Student: What is the target, and where does the binder sit on it?

Tutor: It is a single-stranded DNA-binding protein from Clostridia. The site is a surface of beta strands and adjoining loops, where exposed aromatic rings lie among small and polar residues. Every structure and outcome here comes from prediction, with no binding measured.

Student: The target sequence is: MNKVNIIGNVTKDLELKTSESGGTPYVQFIVALNEYIYGTKEKKAIFLETVAFGRQAEVLAAHLVKGSKIAIEGKLSTGSYINKNGVKSYSTKIIVEDFTFVDSKRAIS

The binder is a nanobody that starts as: DVQLVESGGGLVQPGGSLRLSCAASGRTISDYAMGWFRQAPGKEREFVVAITSDGSTVDAVSLEGRFTISRDNAKNTVYLQINSLRPEDTAVYYCASSSDDDPWLLLFPEFYDYWGQGTLVTVSS

Backbone model:
């Protein structure tokens, strides 16, 4: 089972993009959420990279602005990348499967 | 028109190695991203590895580095080297080509515009 459920705030306005290969619309964005540090009253910010494709991407880009609150159901996708200089990096993103707008209005900026 | 033709599939024993080939025509592979995917029976198509136009590689972390992509630009051919074969690697393996060159987007089949017919790899149990 690979399932993720998050609620948080979008950190920037979304830019709807289209793949060069076949015109698939997609949007990449970061969801910020705060979690309490275990055993304290302090919180830390967690930033989760999120991707949506197709019609979901179009709907999200049309409704979300910086600061919008959203609930996302999705799955994790992880890859590694080795550039031509041999430097390895890892990327983990949430792939949107379903979502709910938490605010009834666009725009808390 | 772009054609991708995979070859080299077959029956292998666990622990063995296999090299798959993907001969491309209609597209110069050094100018595009190239990737390998696989599909086991009853499962969704799964990303294996990719190579960007500049030679950078992307791999699936879950596959523990057993899969290596390479290319021969003179032959316009991409290779998939599969080592330490396991029964779980039994699948149809597909070669694909993409105009997108973003390594992270290459994880997703939606970002590939041409696909081969596939070659079957069977690992005996």
């Amino acid at each position: 089972m690979n399932k993720v459920n998050i609620i948080g705030n979008v950190t920037k306005d979304l830019e709807l993009k289209t793949s060069e290969s076949g015109g698939t619309p997609y949007v990449q964005f970061i969801v910020a959420l705060n979690e309490y540090i275990y055993g304290t009253k302090e919180k830390k910010a967690i930033f989760l990279e999120t991707v949506a494709f197709g019609r979901q991407a179009e709907v999200l880009a049309a409704h979300l602005v910086k600061g919008s609150k959203i609930a996302i159901e999705g799955k994790l996708s992880t890859g590694s990348y080795i550039n031509k200089n041999g430097v390895k990096s890892y990327s983990t993103k949430i792939i949107v499967e379903d979502f709910t707008f938490v605010d009834s209005k666009r725009a808390i900026s | 028109d772009v054609q991708l033709v995979e070859s080299g599939g077959g029956l292998v024993q666990p622990g063995g190695s296999l090299r798959l080939s993907c001969a491309a025509s209609g597209r110069t592979i050094s100018d595009y991203a190239m990737g390998w995917f696989r599909q086991a029976p009853g499962k969704e198509r799964e990303f294996v590895v990719a190579i960007t136009s500049d030679g950078s590689t992307v791999d699936a972390v879950s596959l523990e580095g057993r899969f290596t992509i390479s290319r021969d630009n003179a032959k316009n051919t991409v290779y998939l080297q599969i080592n330490s074969l396991r029964p779980e690697d039994t699948a149809v393996y597909y070669c694909a080509s993409s105009s997108d060159d973003d390594p992270w987007l290459l994880l997703f089949p939606e970002f590939y515009d041409y696909w081969g017919q596939g070659t079957l790899v069977t690992v005996s149990s």

Numbering is sequential along each chain, not by an antibody scheme. Binder Glu110, in CDR3, only grazes target Thr24. Would you keep the p.Glu110Asp variant or drop it?

Tutor: Either way; predicted binding hardly shifts, so the starting design remains our template, the best design so far. Asp110 brushes target Ser19 and Thr24. Shortening a marginal side chain while keeping its charge probably changes little.

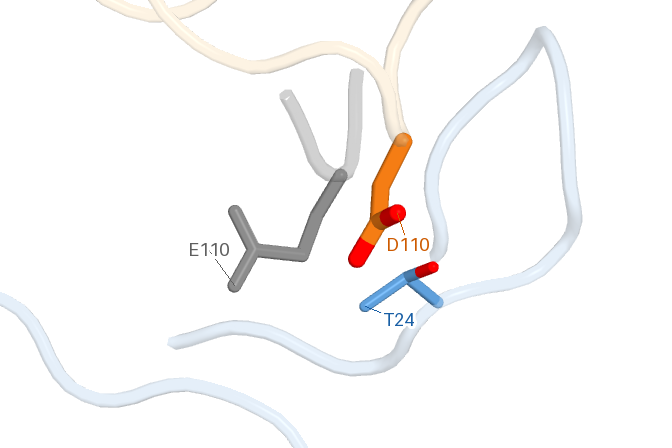
Binder p.Glu110Asp near target Thr24, with the old side chain gray, the new one orange and target residues blue. Only one of the repeated predictions is pictured each time, with dashes for its possible hydrogen bonds; a bond that most other predictions lack is treated as absent in the text.

Student: Binder Phe108, in CDR3, rests against target Phe53, Ser77 and Ile95. Is p.Phe108Tyr deleterious to binding?

Tutor: Yes, it is predicted to be deleterious, and Phe108 stays. The variant cannot be placed reliably, so its contacts are unknown. The added hydroxyl may be hard to accommodate on this largely nonpolar patch.

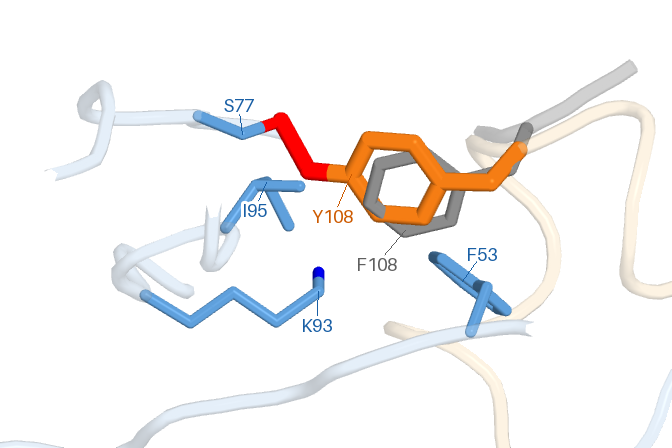
Binder p.Phe108Tyr with target Phe53, Ser77, Lys93 and Ile95.

Student: Binder Ser56, in CDR2, lies against target Tyr81 and Asn83 and hydrogen-bonds to Tyr81 and the Lys84 backbone. State whether p.Ser56Gly is favourable or unfavourable for binding.

Tutor: Favourable in the prediction, and this becomes the template. Gly56 only skims target residues Tyr81 to Lys84, and binder Asp59 loses a hydrogen bond to target Ser80, so contacts don't explain the gain. Glycine may let the loop turn with less strain.

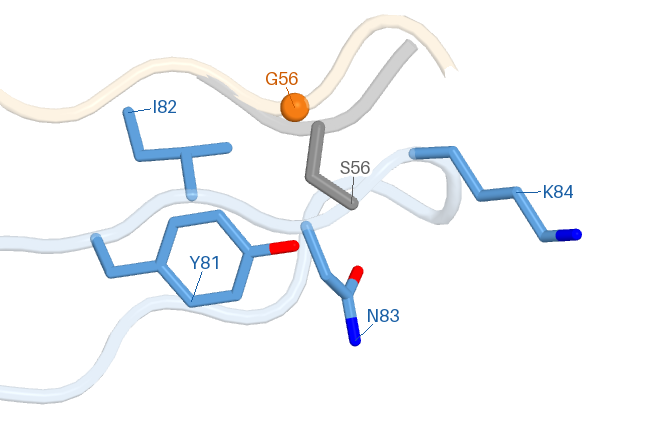
Binder p.Ser56Gly with target Tyr81, Ile82, Asn83 and Lys84.

Student: Binder Val58, also in CDR2, leans on target Tyr81. Would you keep p.Val58Thr or drop it?

Tutor: Either way; modelled binding is about the same, and the template keeps valine. Thr58 still meets target Tyr81 and adds a hydrogen bond to the Ser80 backbone, while binder Leu107 leaves target Gly79. Threonine's similar shape probably makes it an even trade.

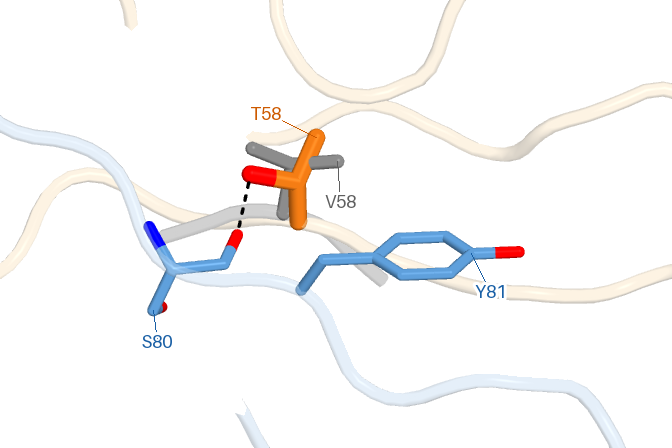
Binder p.Val58Thr with target Ser80 and Tyr81.

Student: Binder Leu105, in CDR3, contacts target Tyr26 and Gln28. Is p.Leu105Lys deleterious?

Tutor: No; it is predicted to be highly advantageous, and it joins the template. Lys105 makes only glancing contact with target Tyr26, but binder Trp104 moves from target Ser80, Tyr81 and Tyr90 onto Tyr26 and Gln28. A flexible, water-loving lysine may vacate that surface for the broad tryptophan ring.

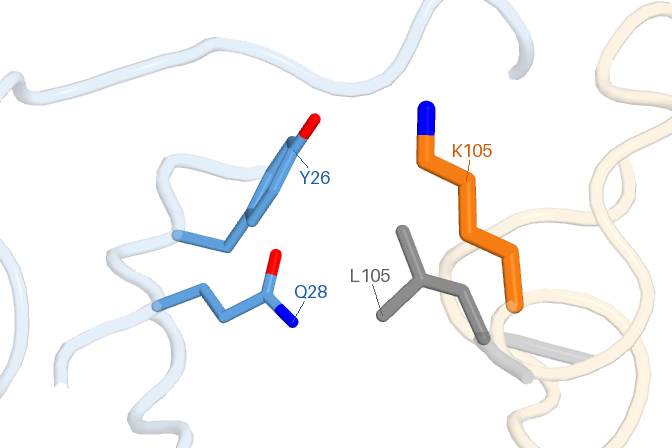
Binder p.Leu105Lys with target Tyr26 and Gln28.

Student: Binder Asp54, in CDR2, touches target Lys84. In CDR3, Glu110 meets target Thr24 and Phe53, and binder Phe111 meets target Ser19, Tyr26 and Phe53; their backbones hydrogen-bond to target Ser19 and Ser21 respectively. Is combining p.Asp54Tyr, p.Glu110Asp and p.Phe111Ser favourable or unfavourable?

Tutor: Strongly unfavourable for predicted binding, so the template stands. No dependable arrangement of the complex emerges. Losing the Phe111 ring beside the target's aromatics is a plausible cause, but the substitutions can't be separated here.

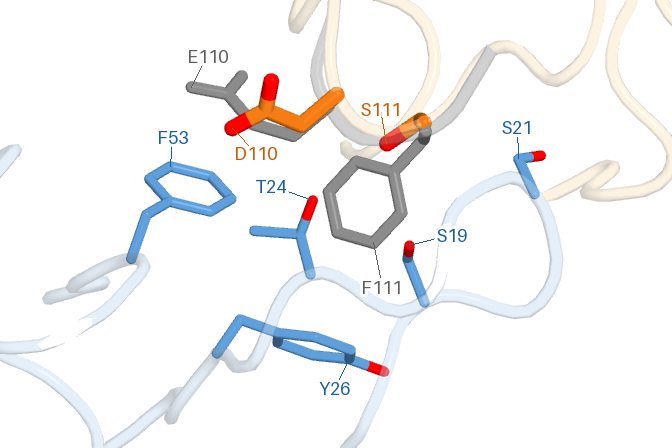
Binder p.Glu110Asp and p.Phe111Ser, laid onto the earlier design's pose, with target Ser19, Ser21, Thr24, Tyr26 and Phe53.

Student: Binder Pro103, in CDR3, sits against target Tyr81. Would you keep p.Pro103Asp or drop it?

Tutor: Drop it; binding is expected to suffer. Asp103 still reaches target Tyr81, but a carboxylate probably suits an aromatic ring less well than proline does, and the loop may lose useful rigidity.

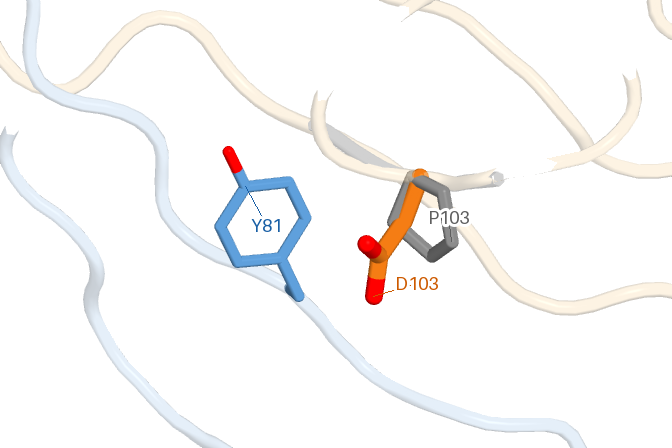
Binder p.Pro103Asp with target Tyr81.

Student: Back to binder Val58, against target Tyr81. Is p.Val58Ala deleterious?

Tutor: No, it is computed to be neutral, and the template is unchanged. Ala58 scarcely reaches target Ser80 and Tyr81. Binder Thr52 and Asp59 gain hydrogen bonds to that strand, while binder Ser98 and Asp100 lose bonds to target Ser21 and Glu20. The gains and losses may cancel.

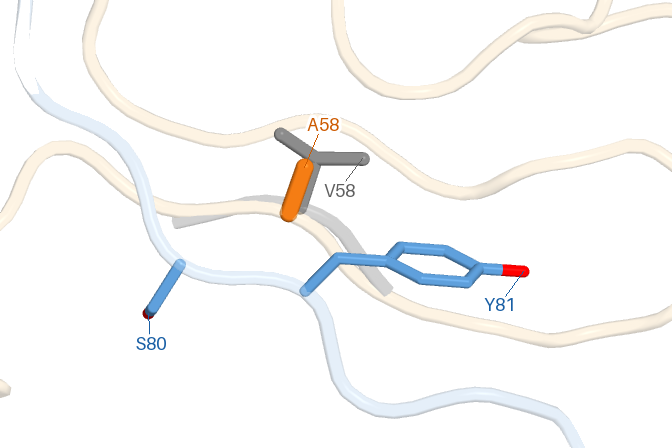
Binder p.Val58Ala with target Ser80 and Tyr81.

Student: Binder Val58 still meets target Tyr81. In CDR3, Asp102 has no lasting target contact and Leu107 lies over target Gly79. State whether p.Val58Ala, p.Asp102Glu and p.Leu107Phe together are favourable or unfavourable.

Tutor: Favourable, by prediction, and all three enter the template. Ala58 stays marginal and Glu102 finds no stable partner, while Phe107 covers target Gly79 and Ser80. Binder Phe108 adds target Val51 and Lys93, and binder Thr52 hydrogen-bonds to target Tyr81. Glycine leaves a strand's backbone exposed, which may suit a flat ring. Since p.Val58Ala alone looks neutral, Phe107 is a plausible contributor, though this variant doesn't isolate it.

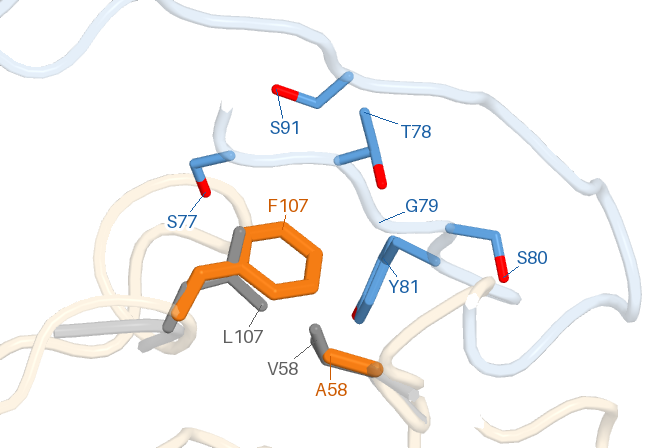
Binder p.Leu107Phe and p.Val58Ala with target Ser77 to Tyr81 and Ser91.

Student: Binder Trp104, in CDR3, spans target Tyr26, Gln28, Val51 and Lys93. Would you keep p.Trp104Phe or drop it?

Tutor: Drop it; predicted binding suffers. Phe104 retains target Gln28 and Lys93 but loses Tyr26 and Val51, and binder Asp100 lets go of target Glu20. The smaller ring seems unable to bridge the whole patch.

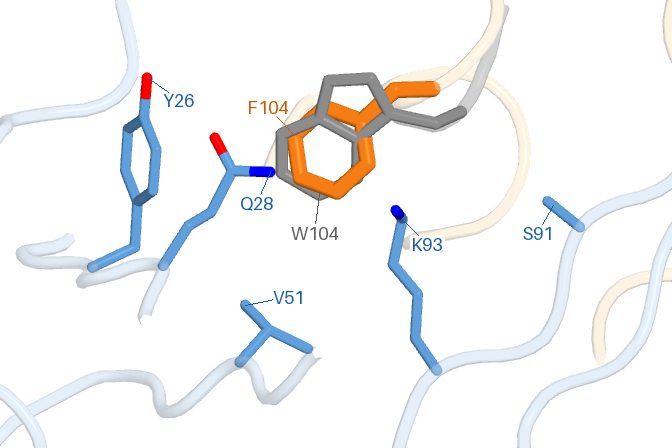
Binder p.Trp104Phe with target Tyr26, Gln28, Val51, Ser91 and Lys93.

Student: Binder Gly56 skims target Tyr81 to Lys84, the backbone of binder Ser99 in CDR3 hydrogen-bonds to target Ser21, and binder Pro103 meets target Tyr81. Is the combination of p.Gly56Leu, p.Ser99Asn and p.Pro103Val deleterious?

Tutor: Yes, severely so in the prediction, and none is carried forward. Leu56 just brushes target Ile82, Asn99 keeps the backbone bond and adds target Glu20, and Val103 still meets target Tyr81. However, binder Thr52 and Asp54 lose target Tyr81 and Lys84 respectively. Replacing both glycine and proline may reshape the loops, though no single substitution can be blamed.

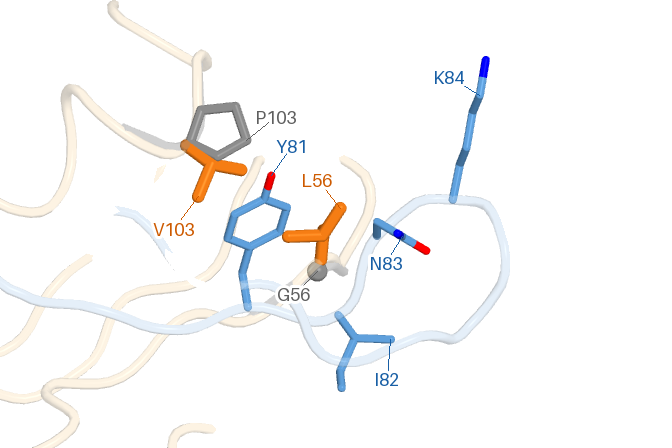
Binder p.Gly56Leu and p.Pro103Val with target Tyr81, Ile82, Asn83 and Lys84.

Student: Binder Ala58 is only just within reach of target Ser80 and Tyr81. Is p.Ala58Ile favourable or unfavourable?

Tutor: Unfavourable for modelled binding, so alanine stays. Ile58 settles against target Tyr81, but binder Thr52 loses both its contact and its hydrogen bond there. Valine, threonine and alanine look interchangeable in earlier templates, so isoleucine may be just bulky enough to crowd this spot.

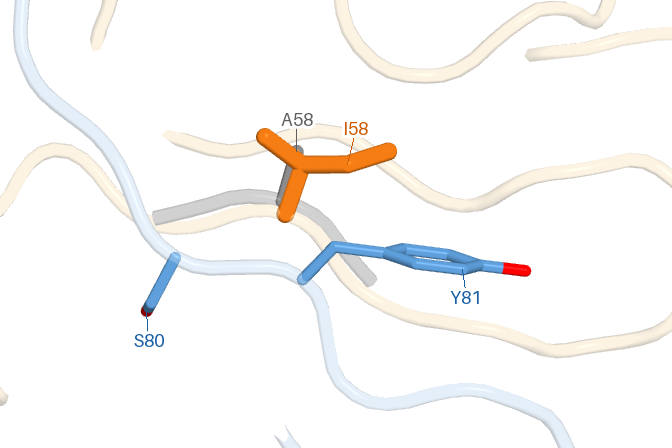
Binder p.Ala58Ile with target Ser80 and Tyr81.

Student: Binder Phe107 covers target Gly79 and Ser80. Would you keep p.Phe107Gly or drop it?

Tutor: Drop it; computed binding weakens. Gly107 makes no persistent contact, and binder Phe108 loses target Val51 and Lys93. The ring at 107 probably both covers the strand and helps position its neighbour.

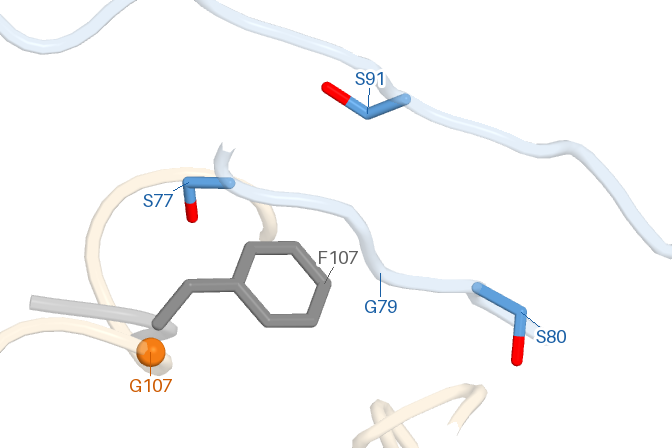
Binder p.Phe107Gly with target Ser77, Gly79, Ser80 and Ser91.

Student: For that same ring over target Gly79 and Ser80, is p.Phe107Val deleterious?

Tutor: Yes, it is predicted to be, and Phe107 remains. Val107 merely grazes target Ser77, and binder Phe108 loses target Lys93. Being nonpolar is apparently not enough without the reach to cover the strand.

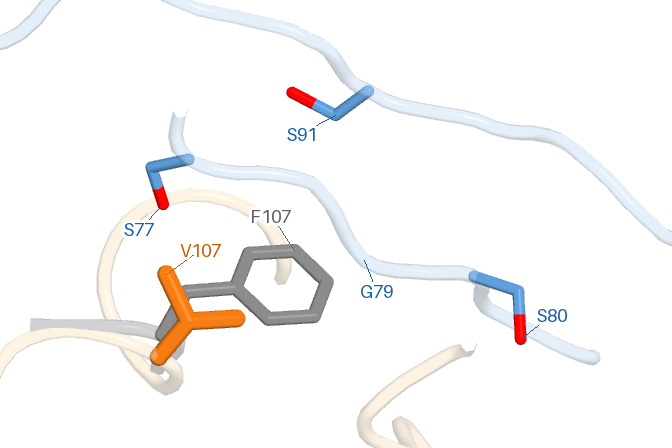
Binder p.Phe107Val with target Ser77, Gly79, Ser80 and Ser91.

Student: Binder Gly56 and Ala58 lie lightly along target Ser80 to Lys84, and binder Ser98, in CDR3, hydrogen-bonds to target Ser21. State whether p.Gly56Arg, p.Ala58Tyr and p.Ser98Asn together are favourable or unfavourable.

Tutor: Very unfavourable in the prediction, and the template holds. The binder's position is too uncertain to read contacts from. Large side chains might keep CDR2 off the target strand, but the change at 98 could also contribute.

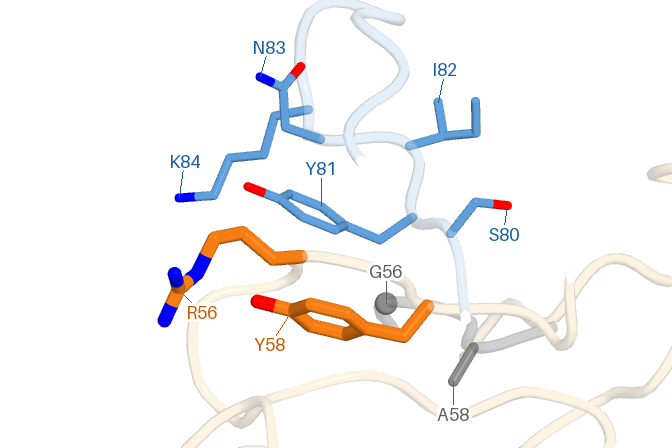
Binder p.Gly56Arg and p.Ala58Tyr with target Ser80 to Lys84.

Student: Binder Asp54 rests against target Lys84. Would you keep p.Asp54Leu or drop it?

Tutor: Drop it; binding is predicted to suffer. Leu54 hardly meets target Lys84, and binder Thr52 loses its hydrogen bond to target Tyr81. A negative side chain probably suits the lysine better, although no salt bridge is modelled there.

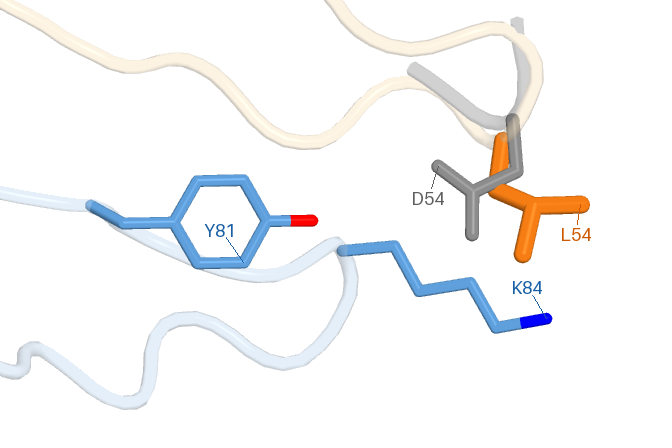
Binder p.Asp54Leu with target Tyr81 and Lys84.

Student: Which design is best overall?

Tutor: The template carrying p.Ser56Gly, p.Val58Ala, p.Asp102Glu, p.Leu105Lys and p.Leu107Phe. It is predicted to bind far better than the start, with moderate confidence in its interface. Its sequence is: DVQLVESGGGLVQPGGSLRLSCAASGRTISDYAMGWFRQAPGKEREFVVAITSDGGTADAVSLEGRFTISRDNAKNTVYLQINSLRPEDTAVYYCASSSDDEPWKLFFPEFYDYWGQGTLVTVSS

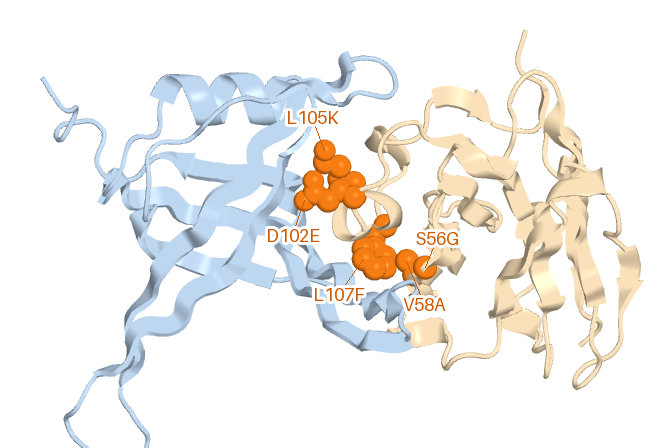
The whole final complex, with the target pale blue, the binder pale orange and side chains that differ from the start as orange spheres.

Student: What does this target want from a binder?

Tutor: The predictions favour an aromatic CDR3 spread across the strands. Binder Trp104 bridges target Tyr26, Gln28, Val51 and Lys93, binder Phe107 covers target Gly79 and Ser80, and binder Phe108 and Phe111 share target Phe53. At binder position 105, lysine is preferred to leucine, and it ends up hydrogen-bonded to target Tyr26. Binder residues 98 to 100 supply hydrogen bonds around target Ser21.

They also favour a compact CDR2, where binder Thr57 and Asp59 pair backbone to backbone with target Ile82 and Ser80. That goes with binder glycine at 56, a small residue at 58 and aspartate at 54, while binder Thr52 and Pro103 meet target Tyr81.

They argue against shrinking the binder's rings at 104 or 107, adding a hydroxyl at 108, and placing aspartate at 103, leucine at 54 or extra bulk at 58. Large residues at 56 and loss of the ring at 111 also look risky, though that evidence comes only from combined substitutions.